The target was an ArsR family transcriptional regulator from Candidatus Woesearchaeota, possibly a single domain of that protein.

Target sequence: MERRSKDQIIKEIIKILEKGELSVNEIARKIKANWSTTNNALELLKGLEIVKEIITTPKIRIFRLIKKKG

Starting binder, a 93-residue miniprotein: MSRKELAEAGLEILKEQQRALILNGGKPLSLAELLERLKQKKPEAARRIEEEGLSIKDVMRVAVEELKKAGRSSSFSASYWADHLASVLEASQ

Predicted structure:
């Protein structure tokens, strides 16, 4: 938390999602953040319509970037 | 417009600004650009804001205030959004 700002975490998540769809756990592992930090950032990005949650089950949530090609 | 309607419109405006700050290298949209974005999501609210001559920044401020109230009383999510969106309001000129 204290090592990176919330903005830095958000930018890292966007960068790794450019490569494809990832679960919350996969994202947390890749950005080296705990699950809660990762989940909060993803909920923000979802509310901002930058990512979308394409799979939602009790055991797994998968996210992708929303394409902006009009 | 009721305070609830103002807060809902202001939240959408703040979200568009935060989206721009994240995606456009930190360059905020102008208040006029934000109003145009609101027309796409909430056209009736945008129309009433124009008709009533309301300040876009005051509408955004109402939304931040309501979110801070909700965050103080109930939820970590509301507090998290309030932090981010208060910064967005301060970045808007």
């Amino acid at each position: 938390m204290e090592r990176r700002s919330k903005d830095q975490i958000i930018k890292e998540i966007i960068k790794i999602l450019e490569k494809g769809e990832l679960s919350v756990n996969e994202i947390a592992r890749k950005i080296k953040a705990n699950w809660s930090t990762t989940n909060n950032a993803l909920e923000l990005l979802k509310g901002l319509e930058i990512v979308k949650e394409i799979i939602t089950t009790p055991k797994i949530r998968i996210f992708r970037l929303i394409k902006k090609k009009g | 417009m009721s305070r609830k309607e103002l807060a809902e419109a202001g939240l959408e405006i703040l979200k568009e600004q935060q989206r721009a700050l994240i995606l456009n290298g930190g360059k905020p949209l102008s208040l006029a650009e934000l109003l145009e974005r609101l027309k796409q999501k909430k056209p009736e609210a945008a129309r009433r804001i124009e008709e009533e001559g309301l300040s876009i920044k005051d509408v955004m401020r109402v939304a931040v205030e309501e979110l801070k109230k909700a965050g103080r009383s109930s939820s970590f999510s509301a507090s998290y959004w309030a932090d981010h969106l208060a910064s967005v309001l301060e970045a808007s000129q």

The site comprised target residues K6, I10, K11, I14, N40, E43, L44, L45, G47 and L48 in helices, and E49 and I50 in a loop. It offered a hydrophobic patch bordered by polar and charged side chains. All structures and binding effects described here came from computation rather than experiment.

The binder engaged the site mainly through two helices. On helix 1, K15 and Q18 lay against target L48, I22 against I10 and I50, and L23 against I50, while R19 touched I50 and hydrogen-bonded to the backbone of L48 and E49. On helix 5, Y80, W81 and H84 surrounded target L44. Binder K41, on helix 2, formed a salt bridge with target E49. Each step mutated the parent sequence, meaning the best design so far, and was compared with it.

The first step combined I22K with Y80R, and predicted binding was reduced. Binder I22 had packed against target I10 and I50, and Y80 against N40 and L44. The variant could not be placed reliably, so its contacts were unknown, but positive charges plausibly suited these largely nonpolar surroundings poorly.

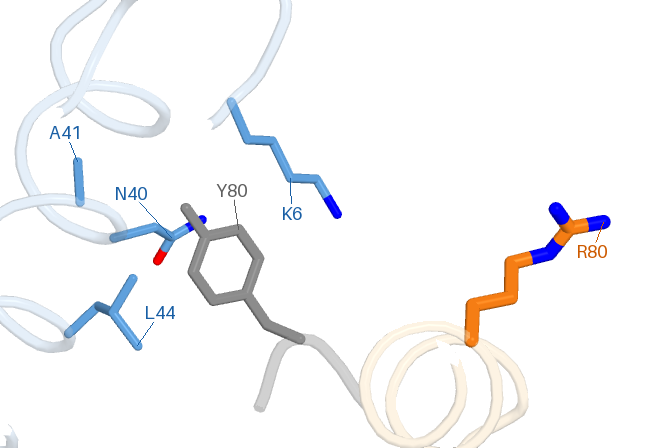
Y80R is overlaid on the earlier pose near target K6, N40, A41 and L44, with the old side chain gray, the new one orange and target residues blue. In every panel, a dashed line is a polar contact in that particular model; the text follows the consensus of the predictions, so the two can differ.

R19K with K41M ranked worse and gave no dependable pose. Lysine kept the charge at binder position 19 but lacked arginine's guanidinium group, which can donate several hydrogen bonds to backbone oxygens. Methionine could not replace the salt bridge from K41 to target E49. Either loss might have mattered.

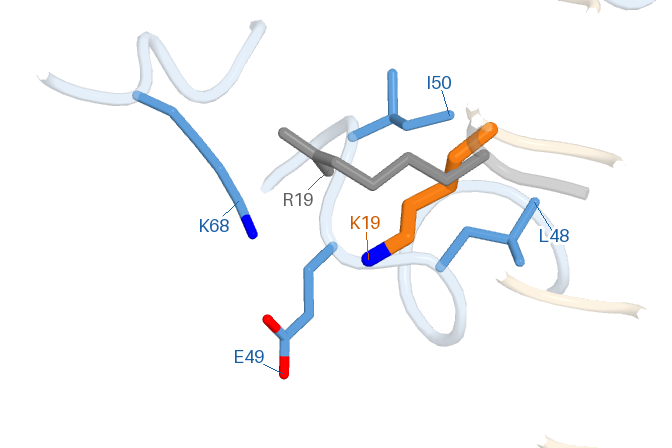
R19K is shown with target L48, E49, I50 and K68.

Pairing R19K with K41L was also predicted to be deleterious, again with an uncertain placement. Both this step and the previous one replaced the arginine and neutralized binder position 41, so the two effects remained entangled.

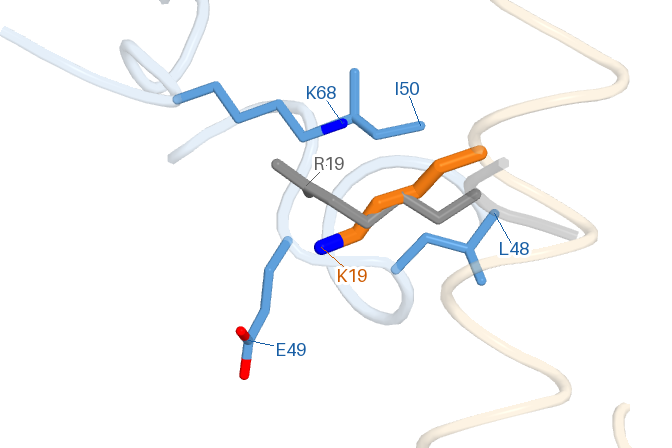
R19K from the K41L variant appears beside target L48, E49, I50 and K68.

S74G with Y80L ranked better and became the parent sequence. Binder position 74, in a loop, made no lasting target contact before or after. L80 kept the tyrosine's contact with target N40 but lost that with L44. The contacts did not explain the gain, although a smaller side chain or a more flexible loop might have helped helix 5 settle.

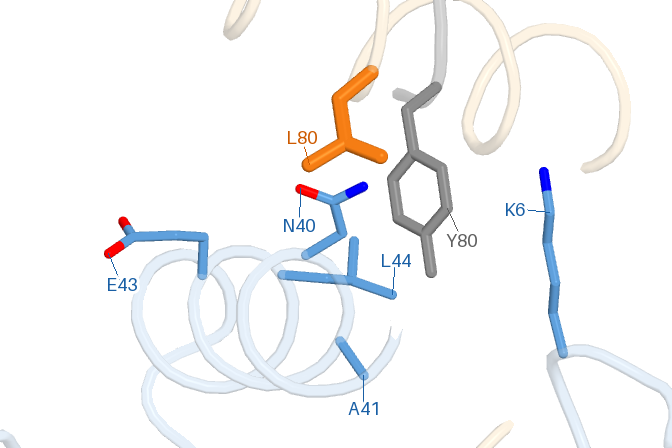
Y80L is drawn with target K6, N40, A41, E43 and L44.

With K15E and I22V, predicted binding fell sharply, and the binding mode became uncertain. Binder K15 had rested on target L48, and glutamate would have brought negative charge near target E49. Valine, one carbon smaller than isoleucine, might have filled the space between target I10 and I50 less well.

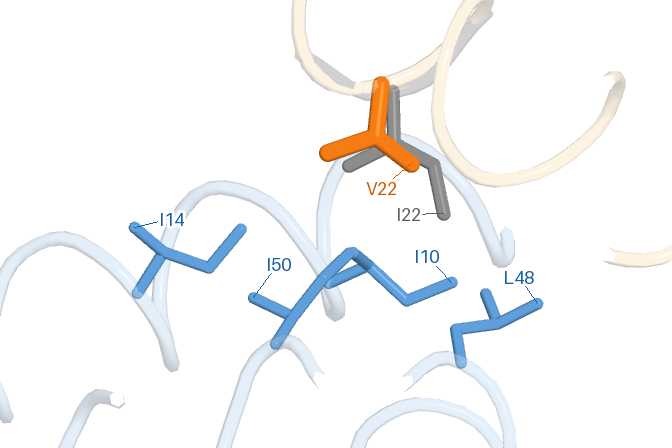
I22V is superimposed on the earlier pose beside target I10, I14, L48 and I50.

The next step, I22E with L80T, ranked far worse. No trustworthy pose emerged. A carboxylate between target I10 and I50 would have been costly to strip of water, while threonine offered target N40 less packing surface than leucine and generally favors helices less.

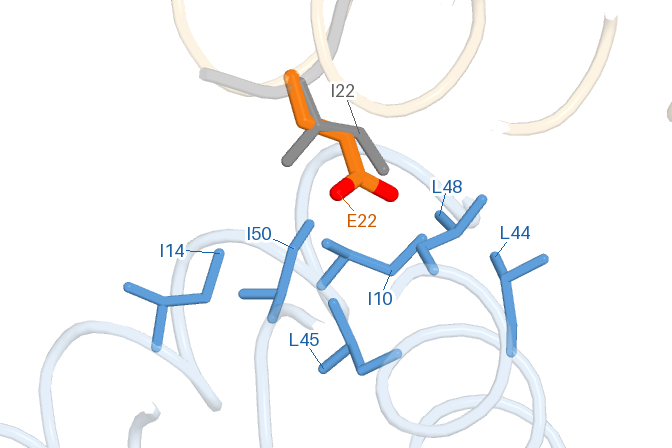
I22E is placed on the earlier pose among target I10, I14, L44, L45, L48 and I50.

Q18A with S87R was predicted to be strongly beneficial, and both mutations entered the parent sequence. Alanine kept the contact with target L48 without bringing a polar amide against it. On helix 5, S87 had made no steady contact, whereas R87 formed a salt bridge with target D7. Binder L80 also reached target L44, while K41 lost its bridge to E49. Closer nonpolar packing and the new charge pair could both have contributed.

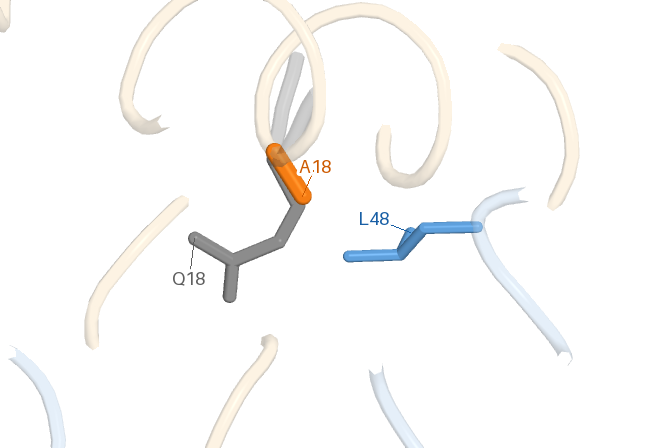
Q18A is shown next to target L48.

Combining R19E with L80Y greatly reduced predicted binding. The restored tyrosine touched target N40 and L44, as leucine had. Binder E19 contacted target I50 and formed a salt bridge with K67, but lost the arginine's packing on L48 and its hydrogen bonds to the backbone of L48 and E49. A carboxylate cannot donate those bonds, which suggested that the new bridge was a poor exchange.

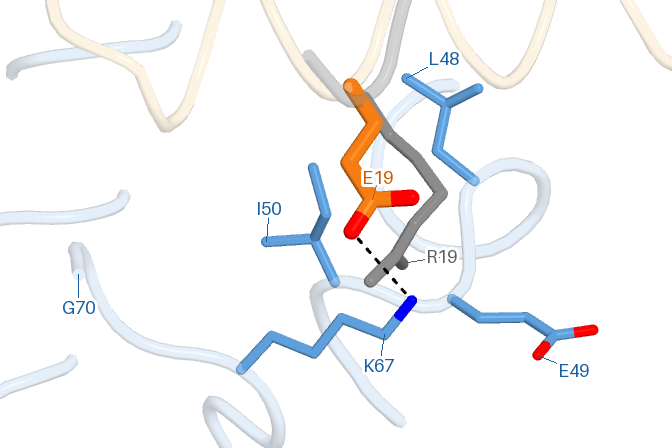
R19E appears with target L48, E49, I50, K67 and G70.

K15P, A18G, L23R and L80D together ranked far worse, leaving no credible pose. Proline and glycine probably destabilized binder helix 1 where it met target L48. The other mutations put charges where leucines had packed on target I50 and on N40 and L44. No single cause could be isolated.

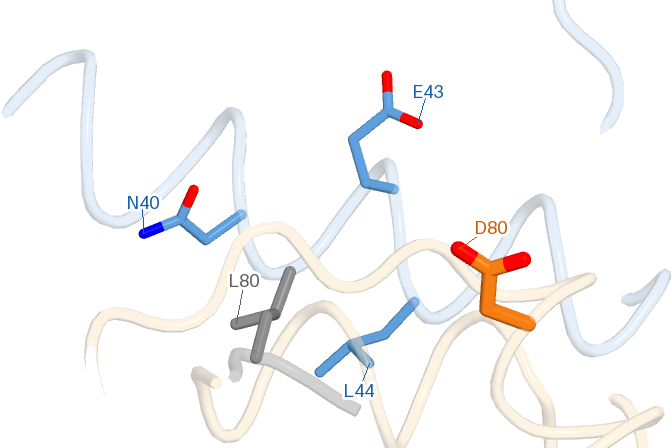
L80D is overlaid on the earlier pose near target N40, E43 and L44.

The set I13L, I56L, W81P and H84N was predicted to be highly deleterious. Binder positions 13 and 56 stayed clear of the target. W81 had covered target L44, G47 and L48, but proline only grazed L44, and N84 made just faint contact with K6 and L44. Neighboring binder residues F76 and L80 lost their packing too, consistent with proline distorting helix 5. New salt bridges from binder K15 and K41 to target E49 did not compensate.

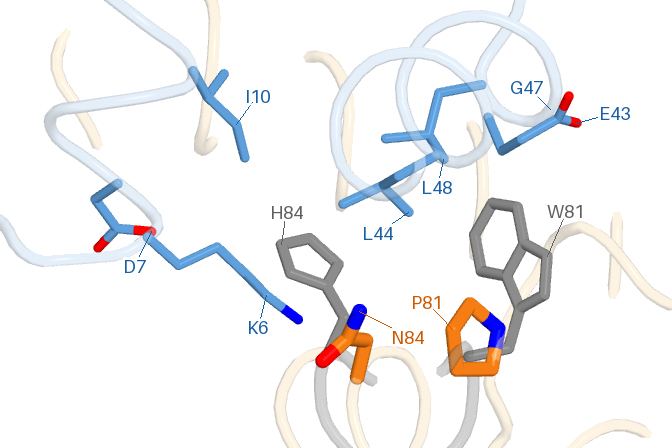
W81P and H84N are drawn with target K6, D7, I10, E43, L44, G47 and L48.

I22M with D83E lowered predicted binding substantially, although both looked conservative. Binder E83 preserved the aspartate's salt bridge with target K6, and M22 added L48 to the contacts with I10 and I50. Binder R19 gained packing on I50 but lost its hydrogen bond to the E49 backbone. These shifts did not clearly explain so large a drop, though longer, more flexible side chains might have fitted less precisely.

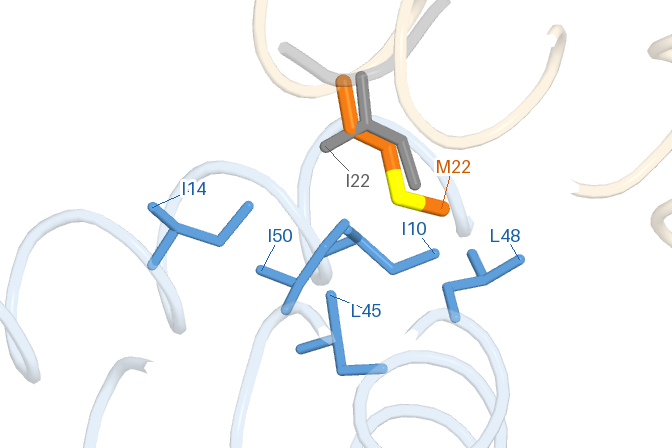
I22M is shown among target I10, I14, L45, L48 and I50.

A20S, W81F, H84Q and S92T were together predicted to be about neutral, and the parent sequence was retained. Binder positions 20 and 92 had no steady contacts. F81 covered target L44, G47 and L48 as tryptophan had, and Q84 still touched L44, so both replacements appeared tolerable. Binder K15 traded packing on L48 for a bridge to E49, while R19 gained I50 but lost packing on L48 and its bond to the E49 backbone.

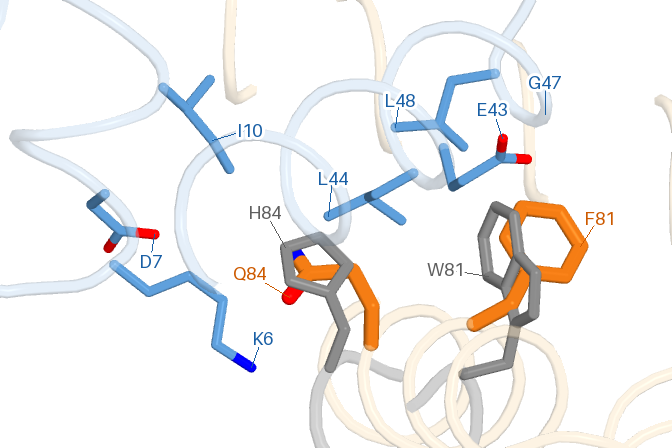
W81F and H84Q appear beside target K6, D7, I10, E43, L44, G47 and L48.

Predicted binding improved with A20Y, K68E, S77A and W81F, and all four were carried forward. Binder positions 20 and 68 made no persistent target contact, and F81 again kept the tryptophan's partners. A77 newly packed against target E43, and alanine's preference for helices might also have steadied helix 5. Elsewhere, binder K15 paired with target E49 and R19 gained I50, although E12 approached the like-charged E49. Binder L23 lost I50, L80 lost L44, and R19 lost its bond to the E49 backbone. The gain could not be assigned to one mutation.

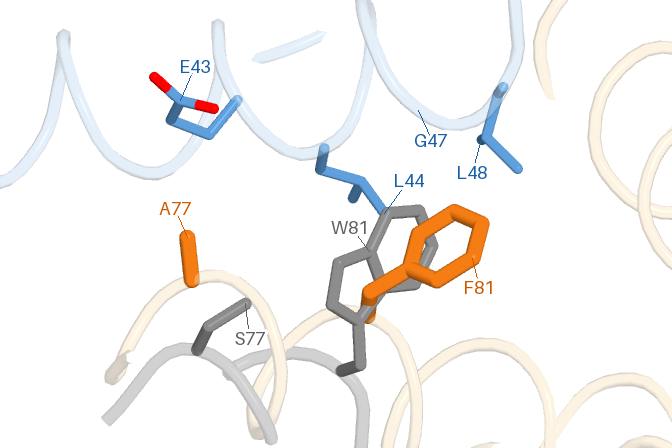
W81F and S77A are shown with target E43, L44, G47 and L48.

K57S with F76P left predicted binding essentially unchanged and was not adopted. Binder position 57 made no steady contact, and P76 gave up the phenylalanine's packing on target N40, suggesting that this contact was dispensable. Proline was probably tolerated because it sat at the start of helix 5.

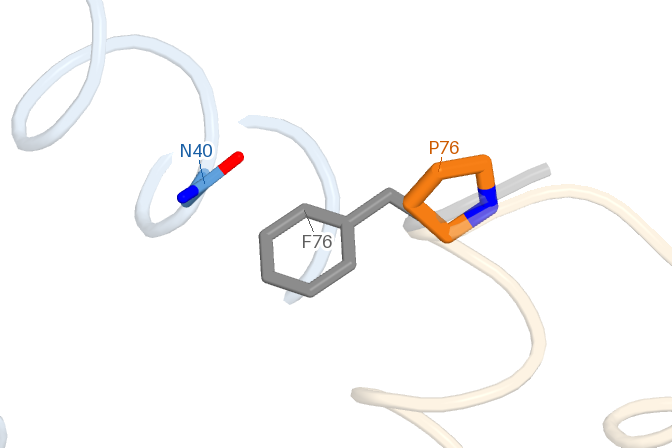
F76P is drawn near target N40.

K41R with F81A ranked much worse. Binder K41 had only brushed target E49, and arginine came near the like-charged target K68. A81 barely reached L44 and left G47 and L48 uncovered, while binder R19 and A77 lost packing on L48 and E43. Removing the ring was the likelier cause, since glycine's lack of a side chain leaves a surface that a flat aromatic group can cover.

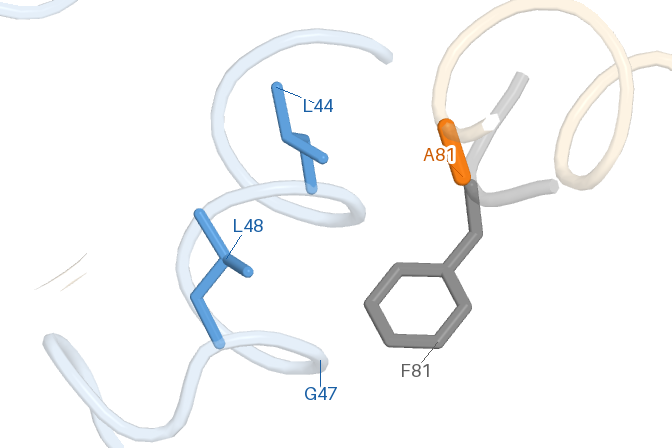
F81A appears with target L44, G47 and L48.

K41R with H84F was predicted to be deleterious. Binder F84 added target I10 to the histidine's contact with L44, and R41 bridged to E49 but again approached target K68. Binder R87 regained a bridge to D7, while A77 lost E43. Repulsion at R41 or crowding by F84 might have outweighed the added contacts.

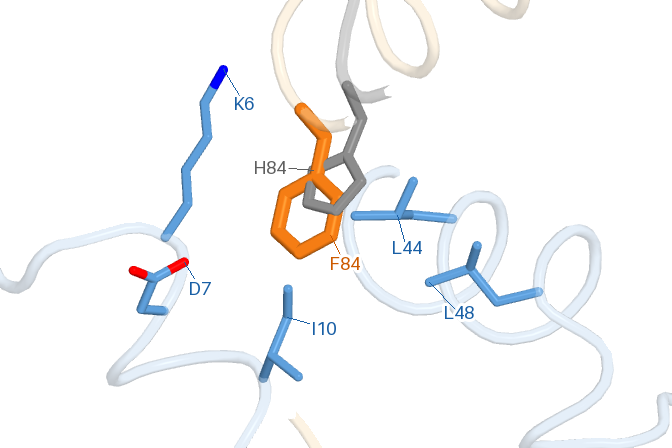
H84F is shown beside target K6, D7, I10, L44 and L48.

The best design overall carried Q18A, A20Y, K68E, S74G, S77A, Y80L, W81F and S87R. It ranked far better than the start and had a confidently predicted interface.

Final sequence: MSRKELAEAGLEILKEQARYLILNGGKPLSLAELLERLKQKKPEAARRIEEEGLSIKDVMRVAVEELEKAGRSGSFAASLFADHLARVLEASQ

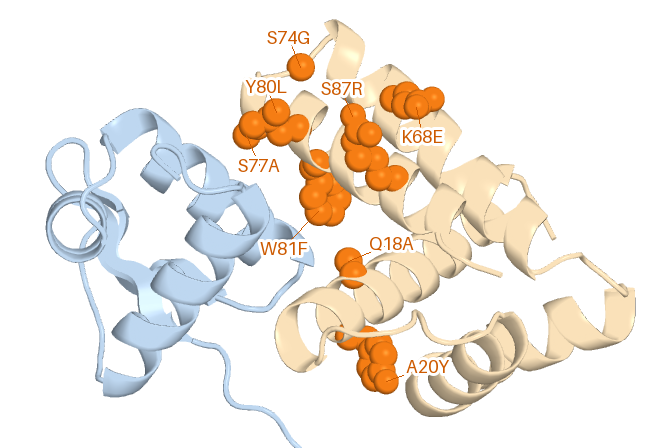
The final complex is shown with the target pale blue, the binder pale orange and the side chains that differ from the start as orange spheres.

Overall, the predictions favored a binder that covered the target's hydrophobic patch with two intact helices. On helix 1, they favored a small A18 against target L48, isoleucine at 22 against I10 and I50, arginine at 19 bonding to the L48 backbone, and K15 near E49. On helix 5, they favored an aromatic ring at 81 over target L44, G47 and L48, with A77 at E43, L80 at N40, and histidine or possibly glutamine at 84 against L44. R87 arrived with the largest gain, although its bridge to target D7 did not persist in the final model.

Because mutations came in groups, these preferences remained inferences. The predictions argued against charges at binder positions 22 and 80, replacing I22 or R19, removing the ring at 81, and placing proline within the contacting helices. Extra salt bridges did not rescue variants that had lost their central packing.